Review of an antibody Fv against a TFIIS N-terminal domain-containing protein

The starting design was an antibody Fv modelled against a mostly helical site on a TFIIS N-terminal domain-containing protein from Oryzeae.

Target sequence: MVFQVPHQHWKRFLRAFTSVNEAIEAANPAISRAEFRNTSLKILEMLINENDAARAQELCVVLDDIMIQSLRTLEMVTVKPEMLASTDLVQDVGDLGKHESERVRGLATGIVRGWKASVKAELVKAAAAMEKLS

Starting design: VH: QVQLQHSGGGLEQPGGSLRISCAASGFDDDDYDESWVRQAPGKGLQWVSTISSYLGIAHYADSVRGRFTVSRDTSKNMVYLQMNSLRVEDTALYYCVKGDNVFEFWGQGTLVTVSS VL: DIQMTQSPATLSVSPGETVTLSCRASQSVGYGYAWYRHKAGQAPMILVSGAEPQHSGAPARFSGSGYGTEFTLTITSLQSEDFAVYYCLQDYKRRGTFGQGTKVEVK

Backbone model:
């Protein structure tokens, strides 16, 4: 077979790179994602063309590290509820909860949990404000 | 070894409702997104809806939003498409599909006909 | 929605020929695309994707190429089962769209 199981674990999650980069830039335009986009694209192109299973696994680990670094940056920025509601970010990051890497899964799951808590807190505040108006 | 088995197609009048379903078997886990894709007579393939595997978030094509509801029962390995306010242009062969990112596994389809 | 435009609409060829089918997206989809073969009376079959230009479940004669807005499917040494309709798909964002199809028919 041309592709092995290690090659396949990023095929399912390619949207996550785009969504995370766009969310970071939207939350803080001073943070450039150009270098991470270019690097992840080059590694992905190498992986797509790689026939050796050991080399392909090494490339997958590099993509894991790029995503881990990106998720840590995403934790540090403030993502507005409007972005969570109007994009696929929650689903794309949430899908990383099925990733083969425990480090990727743990960060992604924690981020989604944090967003859920943040949105819940905002709704409680809004409900309280609305009660004062009536 | 994997199978996607359709049921529930048929004939309806415009404005009517119909539910179609798909049973999955032979999958090692249920990690895949589940989609409906349709083909009207003499036309190409059209994506209809997807329900995500992890969070259960549904997406719809604009032509069916507000009229169709995709859902699933993971304990029974079933996916459903509830079709309300049917229109003649909803006449098509409806495929259930499993796959993340791309549509990898396809059922054989079930025919839905909407006519007066 | 992202529009996918296929060319040609119809291709008349003989068995054993090599053909290239084209697909163009109205905006960049990166590697978020795939190609399918659809024979009448059968379910569509995935052939290749951007991330898997030779899909393990498809015959080796199918190969994909492209990034961004322009994509191709190459079929070497056409077999009898390859006379069918071919579709490209983008699913870059979670609202997938198919091209209108290319019919490959025997000359």
């Amino acid at each position: 077979m041309v592709f092995q199981v290690p090659h396949q674990h990023w095929k399912r999650f390619l949207r996550a790179f785009t969504s995370v980069n766009e969310a970071i830039e939207a939350a803080n335009p001073a943070i450039s994602r150009a270098e991470f986009r270019n690097t992840s694209l080059k590694i992905l192109e190498m992986l797509i063309n790689e026939n050796d299973a050991a080399r392909a696994q090494e490339l997958c680990v590099v993509l894991d590290d790029i995503m881990i670094q990106s998720l840590r940056t995403l934790e540090m920025v403030t993502v507005k509820p409007e972005m969570l509601a109007s994009t696929d970010l929650v689903q794309d990051v949430g899908d990383l909860g099925k990733h083969e890497s425990e480090r990727v899964r743990g960060l992604a799951t924690g981020i989604v949990r944090g967003w859920k808590a943040s949105v819940k807190a905002e709704l409680v505040k809004a409900a309280a404000a609305m009660e004062k108006l009536s | 070894q994997v199978q996607l088995q359709h049921s529930g197609g048929g004939l309806e009048q415009p404005g009517g409702s119909l539910r179609i379903s798909c049973a999955a078997s032979g999958f090692d886990d249920d990690d895949y997104d589940e989609s409906w894709v349709r083909q009207a007579p003499g036309k190409g393939l059209q994506w209809v809806s997807t329900i995500s595997s992890y969070l259960g978030i549904a997406h719809y094509a604009d032509s069916v939003r507000g009229r169709f509801t995709v859902s699933r029962d993971t304990s029974k390995n079933m996916v459903y498409l509830q079709m309300n306010s049917l229109r003649v242009e909803d006449t098509a062969l409806y495929y259930c599909v499993k796959g993340d990112n791309v549509f990898e596994f396809w059922g054989q389809g079930t025919l839905v006909t909407v006519s007066s | 929605d992202i529009q996918m435009t296929q060319s040609p609409a119809t291709l008349s060829v003989s068995p054993g020929e090599t053909v290239t089918l084209s697909c163009r997206a109205s905006q960049s989809v990166g590697y978020g695309y795939a190609w399918y073969r659809h024979k009448a009376g059968q379910a569509p079959m995935i052939l290749v994707s951007g991330a898997e230009p030779q899909h393990s479940g498809a015959p080796a004669r199918f190969s994909g190429s492209g990034y961004g807005t322009e994509f191709t499917l190459t079929i070497t040494s056409l077999q009898s089962e390859d006379f069918a309709v071919y579709y490209c798909l983008q699913d870059y964002k979670r609202r997938g769209t198919f091209g209108q199809g290319t019919k490959v028919e025997v000359k």

All structures and outcomes here came from computation, and none from an experiment. H: and L: mark the binder's heavy and light chains, each numbered sequentially, and unprefixed residues belong to the target.

Acidic binder residues met a basic stretch of the target, with H:E104 and L:E52 pairing with K11, H:D100 with R12, and L:D91 with R15. The charges ran the other way where L:K93 met E22 and L:R94 met D92 and D95. CDR-H2 lay along the helix bearing V90, Q91 and G94, while L:Y31 rested against L41, L44 and I48.

1. L:E52->Q, in CDR-L2, made the binder less sticky toward the target in the prediction. The glutamate had formed a salt bridge with K11, whereas glutamine only grazed Q8. The two are similar in size, so the lost charge was the likely cause. The starting design stayed.

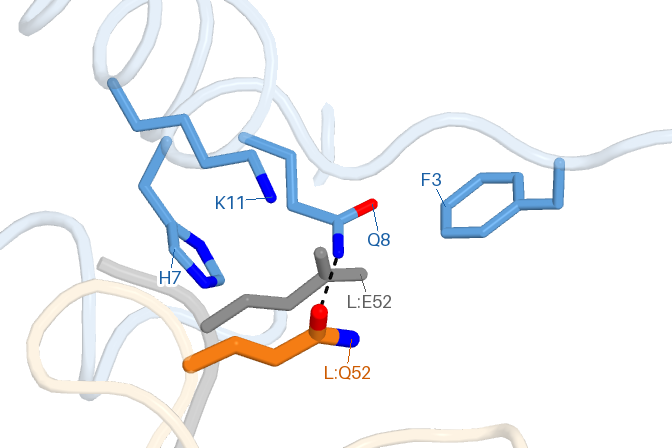
L:E52->Q near H7, Q8 and K11, with the old side chain gray, the new one orange and target residues blue. Throughout, dashed lines are the polar contacts of just the one model drawn; the text counts only contacts that most of the models share.

2. With H:Y54->R and L:Q54->R, the binder's predicted hold was weaker, and both were dropped. In CDR-H2, the tyrosine had covered G94, D95 and K98, while arginine lay against G97 and K98 and hydrogen-bonded to the G97 backbone. In CDR-L2, the other arginine lost the glutamine's contact with V2. Either swap could have been responsible.

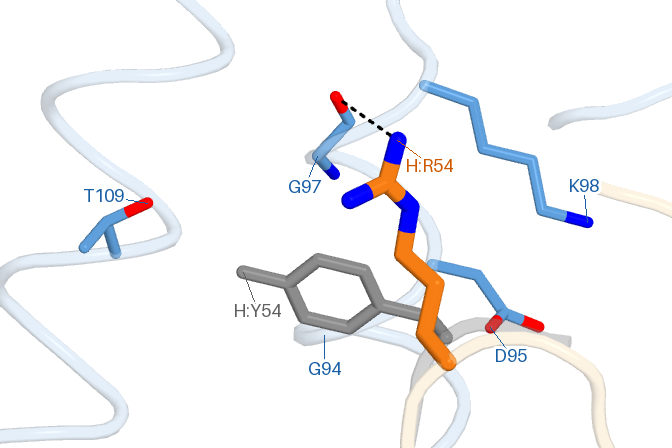
H:Y54->R beside G94, D95, G97 and K98.

3. L:R94->I, in CDR-L3, was computed to be strongly unfavorable and was not kept. Isoleucine still touched D88 and Q91 but could not replace the salt bridges to D92 and D95. The bridges from L:E52 to K11 and L:D91 to R15 also disappeared, suggesting that the arginine helped seat the wider interface.

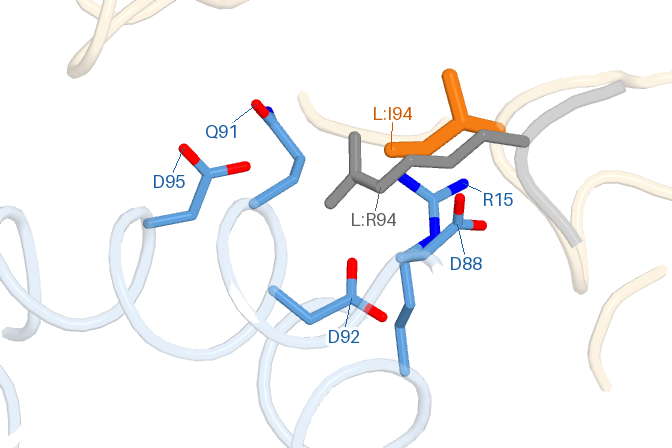
L:R94->I among R15, D88, Q91, D92 and D95.

4. Carrying H:D100->S in CDR-H3, the binder formed a stronger predicted interaction and became the best design so far. Serine gave up the salt bridge to R12 but stayed against that residue, and its backbone hydrogen-bonded to R15. H:S53 also gained a hydrogen bond to Q91. A small neutral residue may have let the loop settle better.

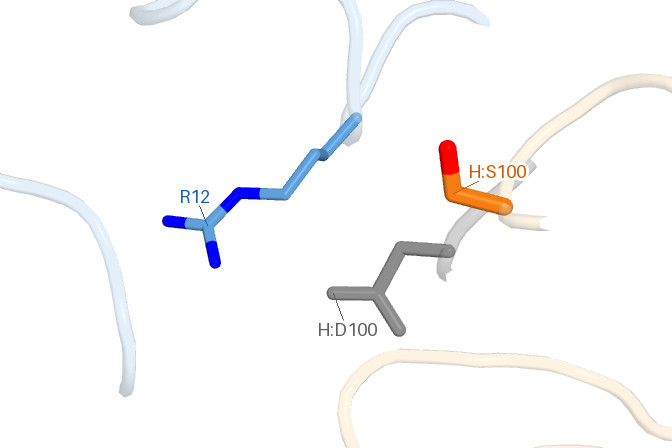
H:D100->S next to R12.

5. The model suggested that H:S53->R, in CDR-H2, lowered affinity, so serine stayed. Arginine traded the hydrogen bond to Q91 for simple contact and reached D95 with a salt bridge. However, the binder shifted, breaking the bridges from H:D31 to R12 and H:D33 to R15. Accommodating the long side chain probably cost more than it brought.

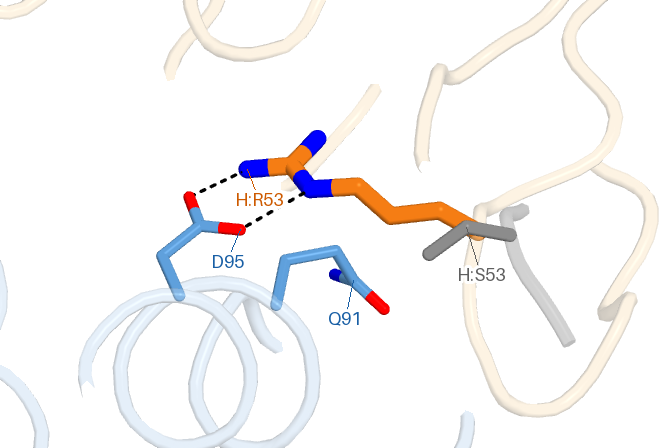
H:S53->R near Q91 and D95, with the old binder laid onto the new pose.

6. Next came H:S52->P with L:G32->I, which gave a tighter predicted binder, and both were carried forward. Proline remained against Q91 without the serine's hydrogen bond. In CDR-L1, where glycine had made no lasting contact, isoleucine nestled against L14 and R15. That added nonpolar contact was a plausible source of the gain, but neither swap was tried alone.

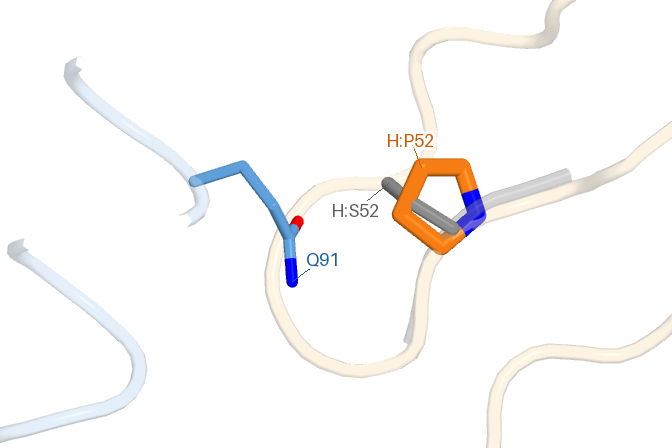
H:S52->P next to Q91.

7. H:D31->Y with L:P53->E rendered the modelled binder less sticky, and neither was kept. In CDR-H1, tyrosine still touched R12 and K98 and hydrogen-bonded to the K98 backbone, but the aspartate's salt bridges to both were gone. In CDR-L2, glutamate took the proline's place against I48, putting a charge beside a hydrophobic side chain. Either change might have hurt.

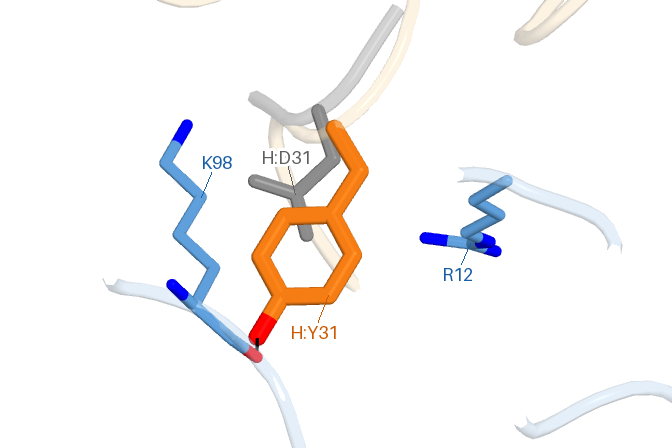
H:D31->Y beside R12 and K98.

8. In the H:L55->A variant, the predicted hold was about the same, and leucine was retained. Alanine lost the side-chain contacts with V90 and Q91 but kept the backbone hydrogen bond to Q91, while H:I57 came to rest on S86 and T87. The leucine's bulk seemed either unimportant or readily compensated.

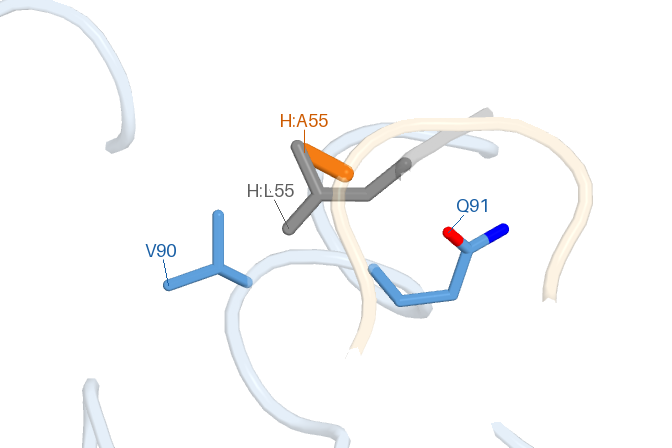
H:L55->A beside V90 and Q91.

9. L:Y31->F, in CDR-L1, was predicted to be favorable and joined the best design so far. Both rings lay against L41, L44, E45 and I48, so the residue's own contacts did not explain the gain. This largely hydrophobic patch may prefer a ring without a hydroxyl. Nearby, framework residue L:Y67 gained contact with E45.

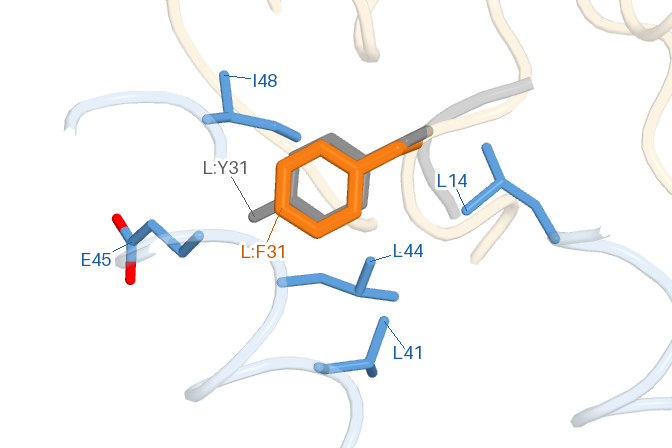
L:Y31->F among L14, L41, L44, E45 and I48.

10. Carrying H:D31->Q, the binder roughly matched the best design so far in predicted strength, and aspartate stayed. Glutamine lost the salt bridges to R12 and K98 but still touched both and made a backbone hydrogen bond to R12. The charge here thus appeared dispensable, making its loss an unlikely sole explanation for variant 7.

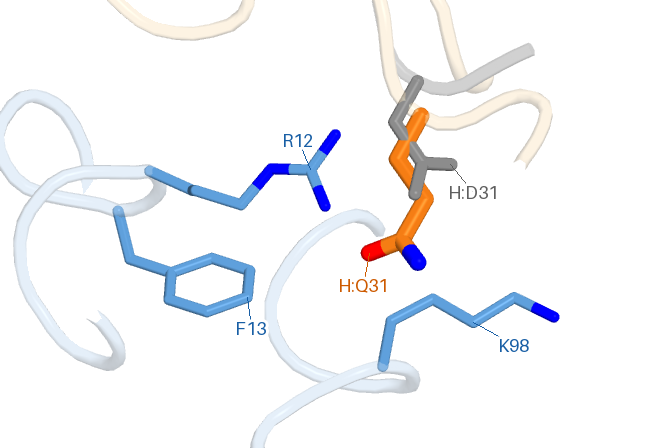
H:D31->Q near R12, F13 and K98.

11. The model suggested that H:I57->L with L:F31->N left affinity far lower, and both were discarded. Neither residue at H:57 made steady contact with the target. Asparagine at L:31 abandoned L41, L44, E45 and I48 and merely brushed L14. Uncovering the hydrophobic patch was the likelier cause, although the swaps were not separated.

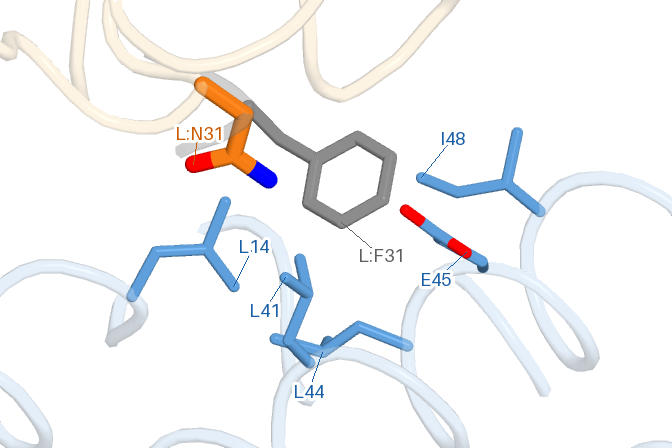
L:F31->N with L14, L41, L44, E45 and I48.

12. The next swap was H:G56->A, in CDR-H2, and the binder was predicted to be about as tight as before. Both residues only skimmed Q91, so the added methyl group apparently had little to engage. Glycine was retained.

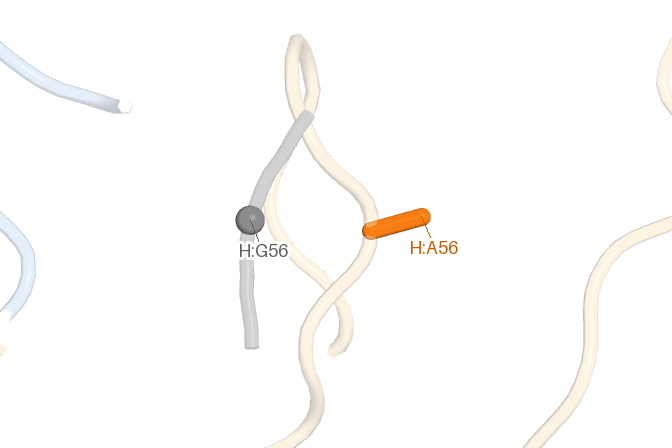
H:G56->A, with the old binder laid onto the new pose and no target residue close enough to draw.

13. L:R94->S made the binder far less sticky in the model and was rejected. Arginine had lain against R15, D88 and Q91, with salt bridges now to D88 and D92, whereas serine scarcely reached R15 and D88. Together with the isoleucine result, this suggested a need for a long, positive side chain, despite the like charge of R15 nearby.

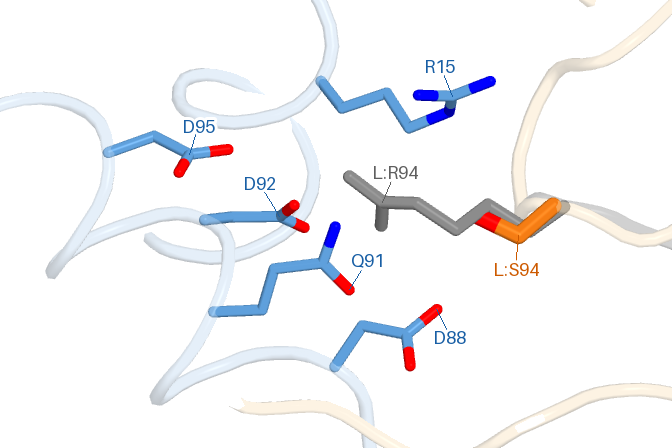
L:R94->S among R15, D88, Q91, D92 and D95.

14. In the L:Y92->W variant, the computed hold was essentially unchanged, and tyrosine stayed in CDR-L3. Tryptophan reproduced the backbone hydrogen bond to R15 and both the contact and the hydrogen bond with T18. The larger ring found no new partner, which probably explained the tie.

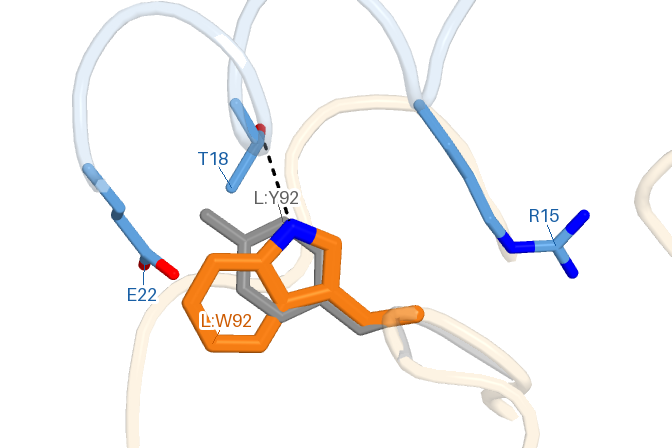
L:Y92->W near R15, T18 and E22.

15. H:Y54->R with L:G50->T was predicted to be unfavorable and was not adopted. Arginine kept the backbone hydrogen bond to Q91 and paired with D95, but it lost the ring's contacts with Q91 and G94 and sat near the positive K98. In CDR-L2, threonine met K11 and L14, where glycine had only grazed I48. Both variants containing H:Y54->R fared worse, which cast suspicion on it without isolating it.

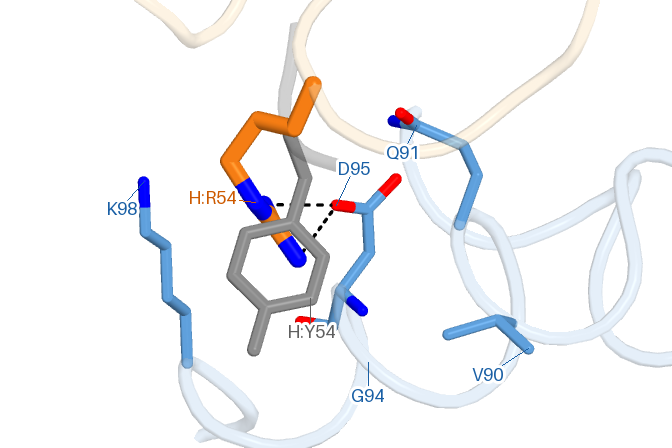
H:Y54->R near Q91, G94, D95 and K98.

The best design overall was variant 9, which combined H:S52->P, H:D100->S, L:Y31->F and L:G32->I. It was predicted to bind far better than the starting design, with a confidently modelled interface.

Final design: VH: QVQLQHSGGGLEQPGGSLRISCAASGFDDDDYDESWVRQAPGKGLQWVSTIPSYLGIAHYADSVRGRFTVSRDTSKNMVYLQMNSLRVEDTALYYCVKGSNVFEFWGQGTLVTVSS VL: DIQMTQSPATLSVSPGETVTLSCRASQSVGFIYAWYRHKAGQAPMILVSGAEPQHSGAPARFSGSGYGTEFTLTITSLQSEDFAVYYCLQDYKRRGTFGQGTKVEVK

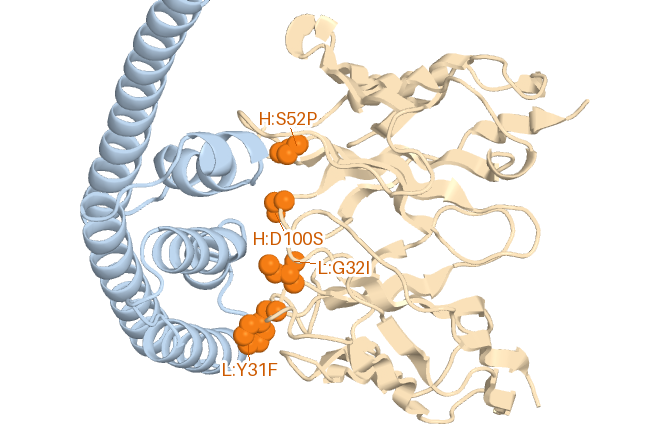
The final complex, with the target pale blue, the binder pale orange and side chains that differ from the start as orange spheres.

For this target, the predictions most clearly favored arginine at L:94, facing D88 and D92, and a nonpolar ring at L:31, covering L41, L44 and I48. They also preferred glutamate to glutamine at L:52, opposite K11, and serine to aspartate at H:100, beside R12 and R15. Isoleucine at L:32 and proline at H:52 were favored as a pair. Salt bridges from H:D33 and L:D91 to R15, H:E104 to K11 and L:K93 to E22 were present in the final model, but their worth went untested. There was room for glutamine at H:31, alanine at H:55 or H:56, and tryptophan at L:92.

The predictions argued against shorter, neutral side chains at L:94 and against arginine at H:53. On the less certain evidence of paired swaps, they also discouraged a small polar residue at L:31 and arginine in place of the ring at H:54. Salt bridges alone were a poor guide, since a variant could lose one and improve, or gain one and fare worse as the binder shifted.